# A minibinder on the surface of Mini-ribonuclease 3

The binder covers a stretch of Mini-ribonuclease 3 from Eubacterium where several helices and loops meet, exposing tyrosines, small nonpolar side chains and charges of both signs. The 67-residue minibinder lays its first helix across this surface, with its third helix and tail alongside.

Target sequence: MKTLDPKSADTTALAYMGDAVYEVYIRKFVVDMGLVHAQEMNREAVSFVRAEAQARAAKQFLAGDFLTEEERALLKRARNRTNTSHARGSGYYEYKLATGLEALIGWLYLKGDRERTEAVCAEAMRITREARDGAGKEQHE

Starting binder: DPDDEDVLQVVLMIRQYMRDNGLPGPDGFSPAEVERAIAELTRAYARVARENGESIIDVAVRELGLQ

In silico complex, binder last:
Amino acid sequence: MKTLDPKSADTTALAYMGDAVYEVYIRKFVVDMGLVHAQEMNREAVSFVRAEAQARAAKQFLAGDFLTEEERALLKRARNRTNTSHARGSGYYEYKLATGLEALIGWLYLKGDRERTEAVCAEAMRITREARDGAGKEQHE
Amino acid sequence: DPDDEDVLQVVLMIRQYMRDNGLPGPDGFSPAEVERAIAELTRAYARVARENGESIIDVAVRELGLQ
């Protein structure tokens, strides 16, 4: 990648990196929970990386004030990366939002901002956990 | 020819699809085998895109059921 300037950096390459970085923080959380079975650990980790979960976190970041203007702009630019044509389906929009979140995480990581990387990952994970807990209470079956 | 950024985006879309669907399963592929499968599928989508005169992203959206 030739630049880390958030206005011109290759957002797909940033997402490629952020995909791995987010998983590190997720796995650390899962290990810290004290789960003892690999299948349960994997199920927990997957709940954070599903496109729906990442898209939800990205939407809340964009709706709130947790992100700086620069971070918000980078997330939007990564989400809005499209080459062509007319509207695609809503499932694709979730993938674009997930890419936006991952690009933000990748950028923060590559620029060396460890504290902000951790804060953004923790907030994204908190949003996912709260959505799961709320859904579980309402759909307790 | 799709540009390199579009190809990488399709790679990420396929990987996300696999995560969303629990693929590979519990006895599934090694990490290297997963990456090879993604590369093969990406090349297949590129071929279809070229044959039909459409964007590789549009092919992936259709083939992965994201429409």
């Amino acid at each position: 990648m030739k630049t880390l300037d958030p206005k011109s950096a290759d957002t797909t390459a940033l997402a490629y990196m952020g995909d791995a970085v987010y998983e590190v923080y997720i796995r650390k959380f899962v290990v810290d929970m004290g789960l003892v079975h690999a299948q349960e650990m994997n199920r927990e980790a997957v709940s954070f990386v599903r496109a729906e979960a990442q898209a939800r976190a990205a939407k809340q970041f964009l709706a709130g004030d947790f992100l700086t203007e620069e971070e918000r702009a980078l997330l939007k630019r990564a989400r809005n990366r499209t080459n062509t044509s007319h509207a695609r389906g809503s499932g694709y929009y979730e993938y674009k939002l997930a890419t936006g979140l991952e690009a933000l995480i990748g950028w923060l990581y590559l620029k060396g901002d460890r504290e902000r990387t951790e804060a953004v990952c923790a907030e994204a994970m908190r949003i996912t956990r709260e959505a799961r807990d709320g859904a579980g209470k309402e759909q307790h079956e | 020819d799709p540009d390199d950024e579009d190809v990488l985006q399709v790679v990420l879309m396929i990987r996300q699809y696999m995560r969303d669907n629990g693929l590979p399963g519990p006895d599934g592929f090694s990490p290297a085998e997963v990456e090879r499968a993604i590369a093969e599928l990406t090349r297949a989508y590129a071929r279809v895109a070229r044959e039909n005169g459409e964007s590789i992203i549009d092919v992936a959206v259709r083939e992965l059921g994201l429409q």

Nobody has measured binding here; every structure and outcome is a computed prediction. Each round makes replacements in the parent sequence, the best binder so far, and is judged against it.

## The first helix and the binder's loops

Does M18L strengthen binding to the target? Yes, the prediction is stronger binding, and L18 joins the parent sequence. Neither methionine nor leucine holds a steady target contact at this first-helix position. Elsewhere, binder P26 settles against target A38, Q39 and N42, while binder D20 loses its hydrogen bond to target Y95. The effect seems indirect, perhaps through the binder's own packing.

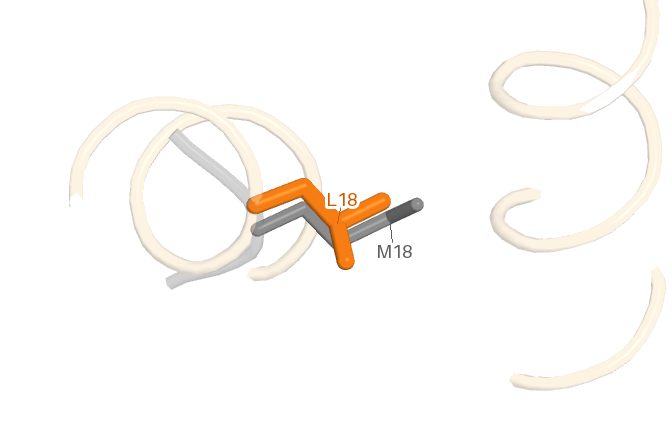
M18L, with no target residue near enough to draw; close-ups show the old side chain in gray, the new in orange and target residues in blue. Here and below, any dashes link polar atoms that lie close in one sampled model; a bond that most other predictions lack is treated as absent in the text.

Should we expect Q9R+L66A to boost binding? No, expect a steep decline, with no reliable pose. In the parent, Q9 hydrogen-bonds to target T12 and T82, and L66 in the tail rests on target G91, Y92 and Y95. Arginine brings positive charge near target R81 and alanine removes nonpolar surface, so either could be responsible.

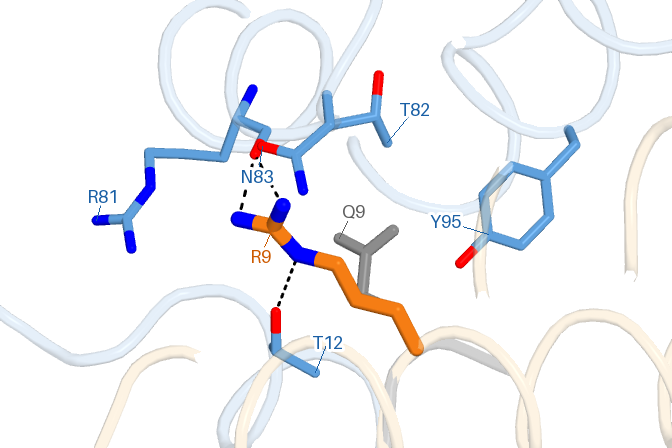
Q9R near target T12, R81 and T82.

Is L12F+V61M a neutral change? No, it is predicted to be very detrimental, and the binder finds no convincing placement. Binder L12 normally fits against target A15 and Y16, and V61 in the third helix against target Y92. Both replacements are larger, which suggests crowding at one site or both.

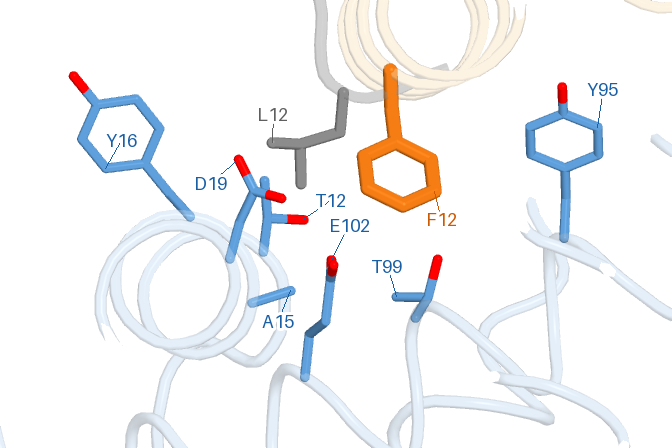
L12F beside target A15 and Y16.

Does M13R strengthen the interaction? No, modelled binding gets much weaker and the pose becomes uncertain. Binder M13 lies against target Y92 and Y95. A long, charged side chain probably fits poorly among these rings, especially with target K96 nearby.

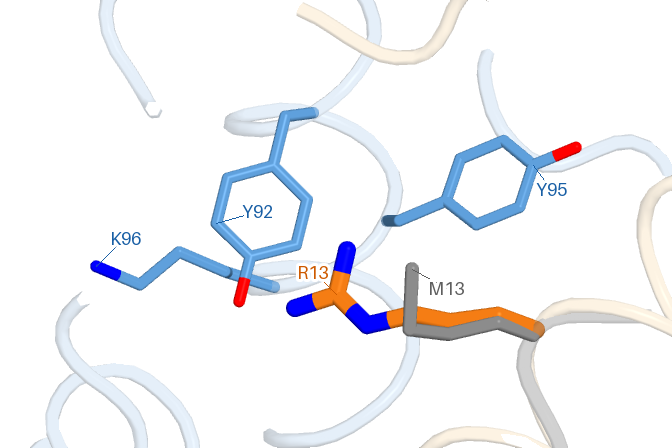
M13R near target Y92, Y95 and K96, with the designs superimposed.

Can we expect a boost from R15Y+Q67N? No, a large decline is predicted, with no dependable complex. Binder R15 forms a salt bridge with target D19, whereas the terminal Q67 only grazes target G89. Losing the charge pair is the likelier cause, though the replacements are not tested apart.

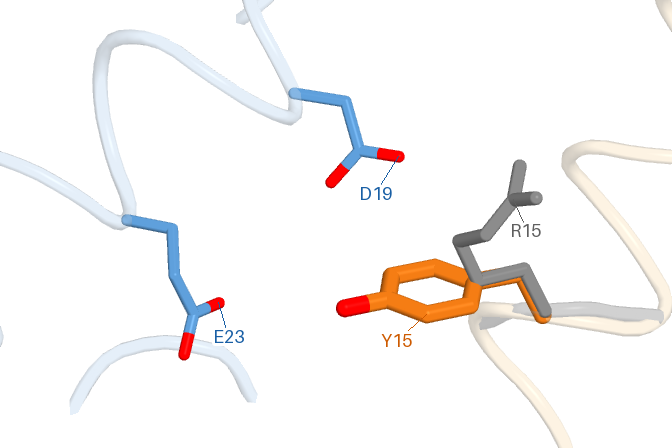
R15Y near target D19 and E23, with the designs superimposed.

Is M13Q+D27R neutral for binding? No, it is computed to be highly detrimental, leaving the pose unresolved. Glutamine puts an amide where methionine meets the target's tyrosines, and arginine reverses the charge of a binder loop residue that hydrogen-bonds to target Q39. Either may do the damage.

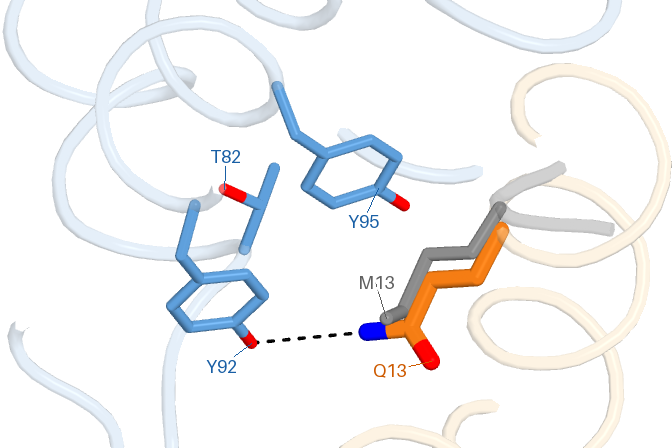
M13Q near target T82, Y92 and Y95.

## The middle of the interface

Does M13T strengthen binding? Yes, predicted binding improves, and T13 is carried forward. Threonine keeps methionine's packing against target Y92 and Y95 and adds a hydrogen bond to Y92. Binder Y17 now leans on Y95, D20 regains its bond to that ring's hydroxyl, and I57 meets Y92. A compact side chain may let its neighbors close in, as arginine or glutamine would not.

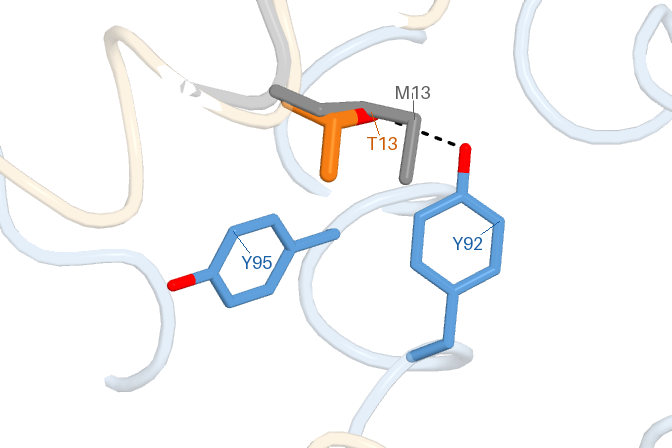
M13T beside target Y92 and Y95.

Should we expect D3S+Q9M to help? Yes, a boost is likely, and the parent sequence takes both. Binder D3 has no steady contact, and serine only brushes target R81. Methionine trades Q9's hydrogen bonds to target T12 and T82 for packing on T12. Binder L66 gains contact with target G91, but T13 loses hold of target Y92 and D58 loses a hydrogen bond to target T84. These mixed shifts do not settle which replacement helps.

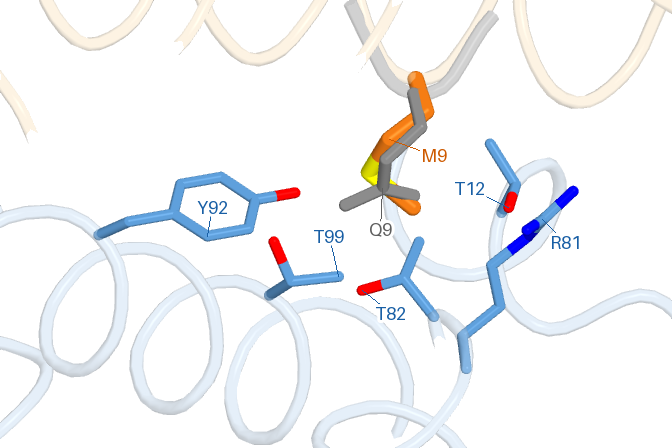
Q9M among target T12, R81, T82, Y92 and T99.

Is Q16I+D20V a neutral change? No, it is predicted to do severe harm, and no trustworthy pose emerges. Binder Q16 hydrogen-bonds to the backbone of target V49 and packs against target A51 and Y95, while D20 bonds to the A51 backbone and to Y95. Nonpolar side chains cannot make these bonds, a plausible cost at either position.

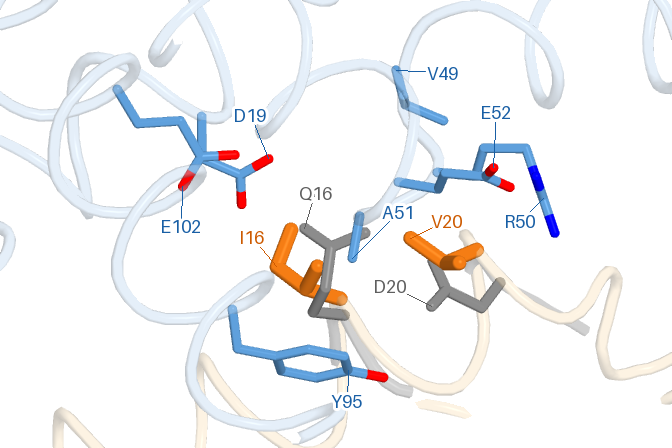
Q16I+D20V near target V49, A51 and Y95, with the designs superimposed.

## The third helix, the tail and the target's charges

Does I57E strengthen binding? Yes, it is modelled as stronger, and E57 is kept. Isoleucine, in the third helix, simply packs against target T82 and Y92. Glutamate forms a salt bridge with target R81, hydrogen-bonds to Y92 and the N83 backbone, and lies against N83, T84 and Y92. Binder D6, M9 and T13 also gain contacts. This polar target loop appears to reward a carboxylate.

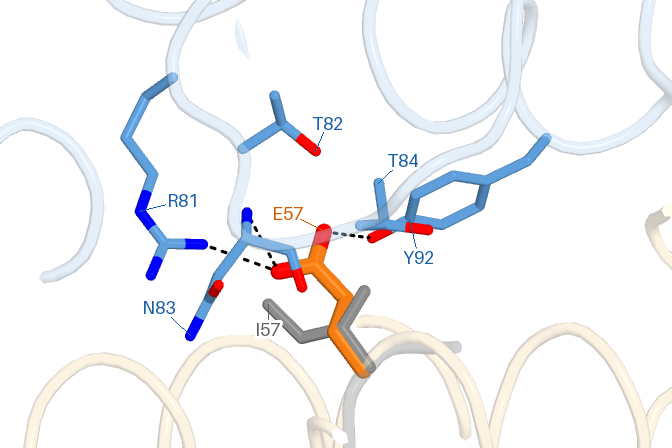
I57E beside target R81, T82, N83, T84 and Y92.

Should we expect a boost from R19Q+L66N? No, expect a sharp fall and no settled pose. Binder R19 pairs with target D19 and E102, salt bridges that neutral glutamine cannot make. L66 covers target Y92 and Y95, for which asparagine seems a poor substitute. We cannot divide the blame between them.

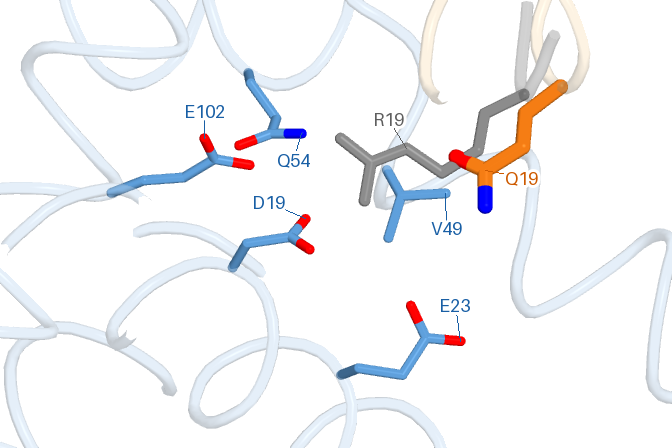
R19Q near target D19, V49 and E102, with the designs superimposed.

Is E57V neutral? No, it is predicted to be detrimental. Valine gives up glutamate's salt bridge and hydrogen bonds and makes only glancing contact with target Y92. Other links go too, including the salt bridge from binder R19 to target E102. Since glutamate outdoes both isoleucine and valine, its polar reach probably matters.

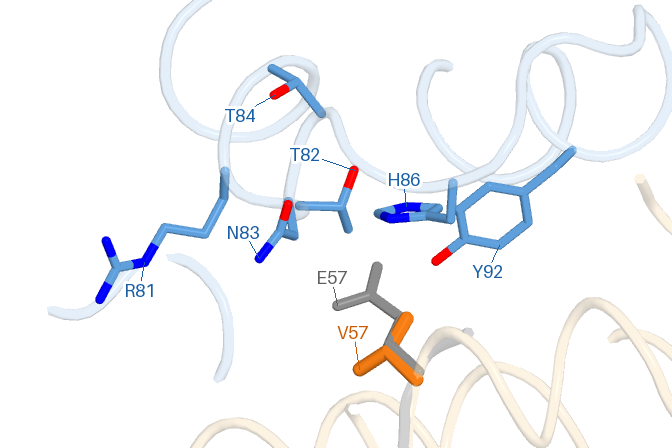
E57V near target R81, N83, T84 and Y92.

## Along the first helix

Does Q16I on its own strengthen binding? No, computed binding is far weaker. Glutamine hydrogen-bonds to target Q54 and the V49 backbone. With isoleucine, the binder adopts a different pose, and this residue lands on target K59, L62 and A63. Those bonds seem to help position the helix, and Q16I needs no help from D20V to cause a large loss.

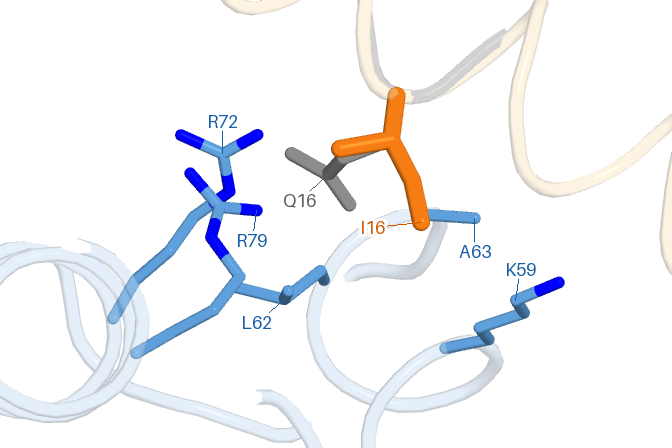
Q16I near target K59, L62 and A63, with the designs superimposed.

Should we expect E5K to boost binding? No, a large decline is expected, without a credible pose. Binder E5 sits near the like charge of target D10, so lysine looks attractive. But E5 also hydrogen-bonds to target T12 and forms a salt bridge with target R81. Turning that attraction into repulsion probably outweighs any relief at D10.

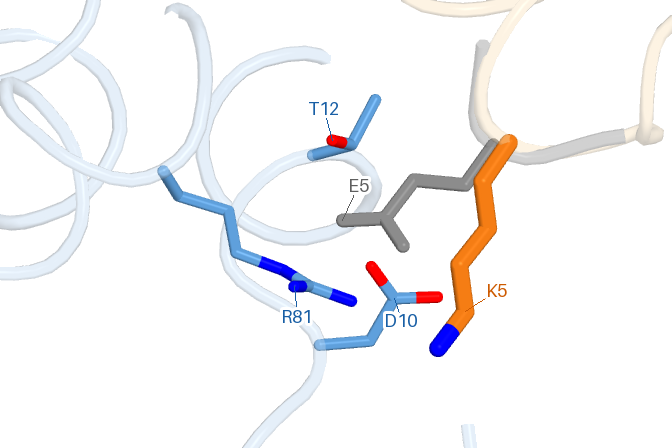
E5K near target D10, T12 and R81.

Is L12D a neutral replacement? No, the prediction is strongly detrimental, with no clear placement. Aspartate puts a charge where leucine packs against target A15 and Y16, and shedding its water there is likely costly. Together with the round containing L12F, this hints that both size and nonpolar character count.

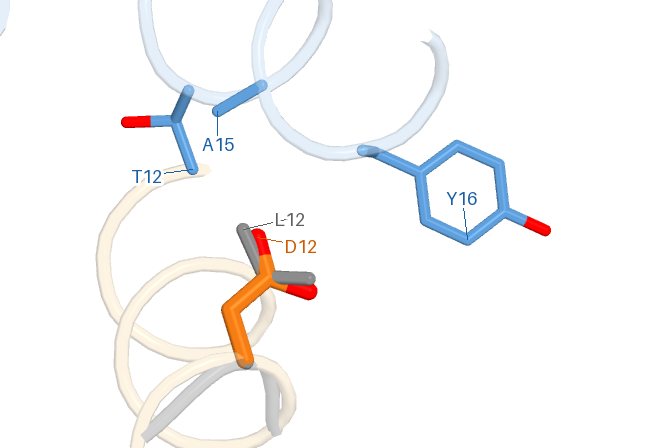
L12D beside target T12, A15 and Y16, with the designs superimposed.

Does M9I strengthen binding? No, predicted binding drops sharply and the pose is no longer secure. Binder M9 reaches target T12, R81 and T99. Isoleucine is also nonpolar, but it branches next to the backbone. The site may need a slender, flexible chain like methionine or the original glutamine.

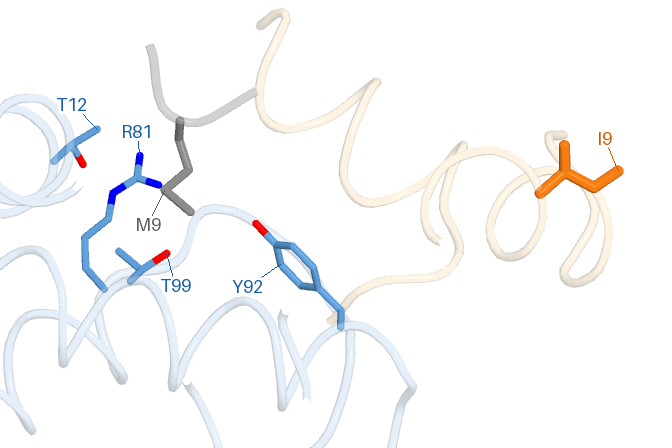
M9I among target T12, R81, Y92 and T99, with the designs superimposed.

## Polar contacts across the interface

Can we expect S55L to boost binding? No, expect a heavy loss, with no well-defined complex. Binder S55, in the loop before the third helix, nestles against target N83 and hydrogen-bonds to its backbone. Leucine lacks the hydroxyl and may be too bulky for so close an approach.

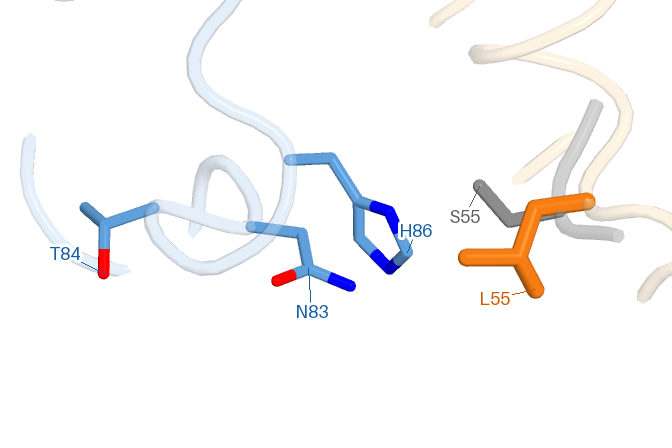
S55L near target N83, T84 and H86.

Is R19K+D58E a neutral change? No, it is predicted to be beneficial, and both enter the parent sequence. Lysine preserves arginine's salt bridges to target D19 and E102 and its packing on target V49. E58 still touches target T84, but lacks aspartate's hydrogen bonds to T84 and the S85 backbone. Binder G22 gains a backbone hydrogen bond to target N42, while M9 and T13 lose some packing. The contacts do not clearly explain the gain or assign it to either replacement.

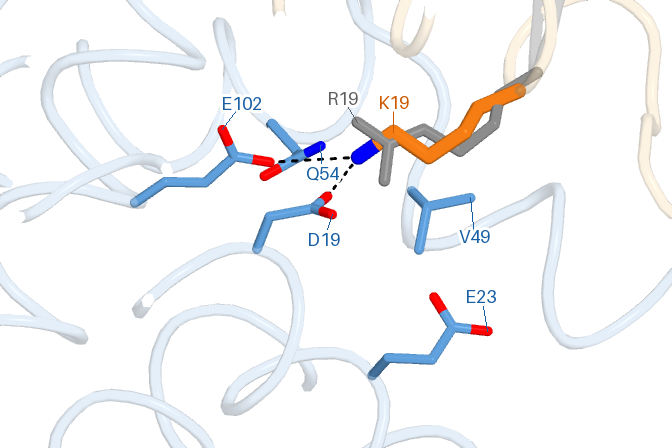
R19K near target D19, V49 and E102.

Does Q16L strengthen binding? No, modelled binding is much weaker, and no reliable pose remains. Like isoleucine, leucine cannot reproduce glutamine's hydrogen bonds to target Q54 and the V49 backbone. That two differently shaped nonpolar side chains both fare badly points to the missing amide.

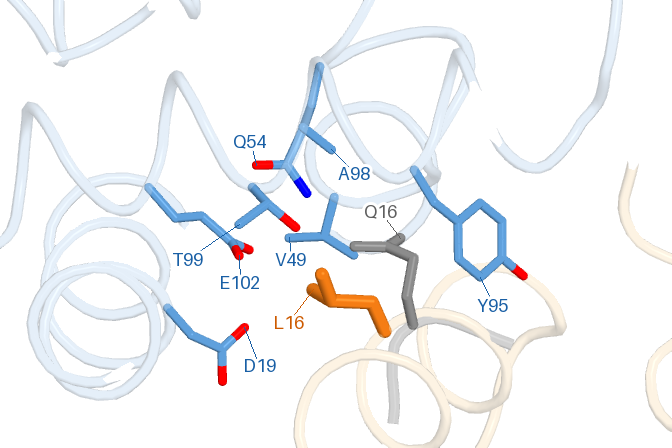
Q16L near target V49, Q54 and Y95, with the designs superimposed.

## What the target asks of a binder

The best design carries D3S+Q9M+T13 as its replacements at positions 3, 9 and 13, together with M18L+R19K+I57E+D58E. Its predicted binding is far better than that of the starting binder, and its interface is modelled with confidence.

Final binder: DPSDEDVLMVVLTIRQYLKDNGLPGPDGFSPAEVERAIAELTRAYARVARENGESIEEVAVRELGLQ

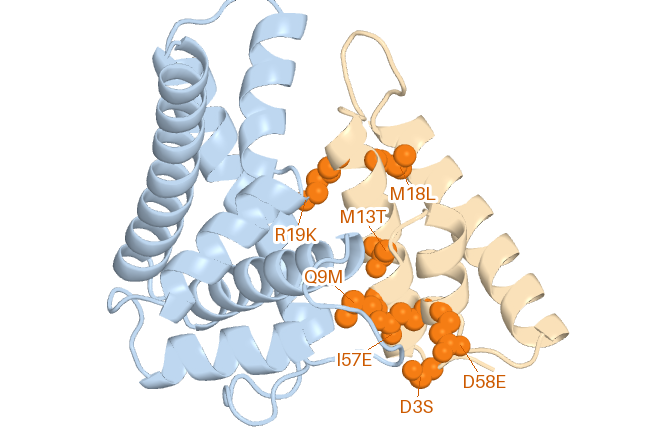
The final complex, with the target in pale blue, the binder in pale orange and side chains that differ from the start as orange spheres.

On the first helix, the predictions favor an acidic residue at position 5 facing target R81, glutamine at 16 bonding to target Q54 and the V49 backbone, and a positive charge at 19 between target D19 and E102. Between these, they favor unbranched methionine at 9, leucine at 12 against target A15 and Y16, and compact threonine at 13 beside target Y95. Leucine is preferred at 18, away from direct contact.

Farther along the binder, they favor serine at 55 and glutamate at 57, both hydrogen-bonding to the target loop around N83. V61 and L66 cover target Y92 and seem worth keeping, although they are only ever replaced in pairs with other residues.

The predictions disfavor lysine at 5, isoleucine at 9, charge at 12 or 13, and nonpolar side chains at 16, 55 or 57, where they take away hydrogen bonds to the target.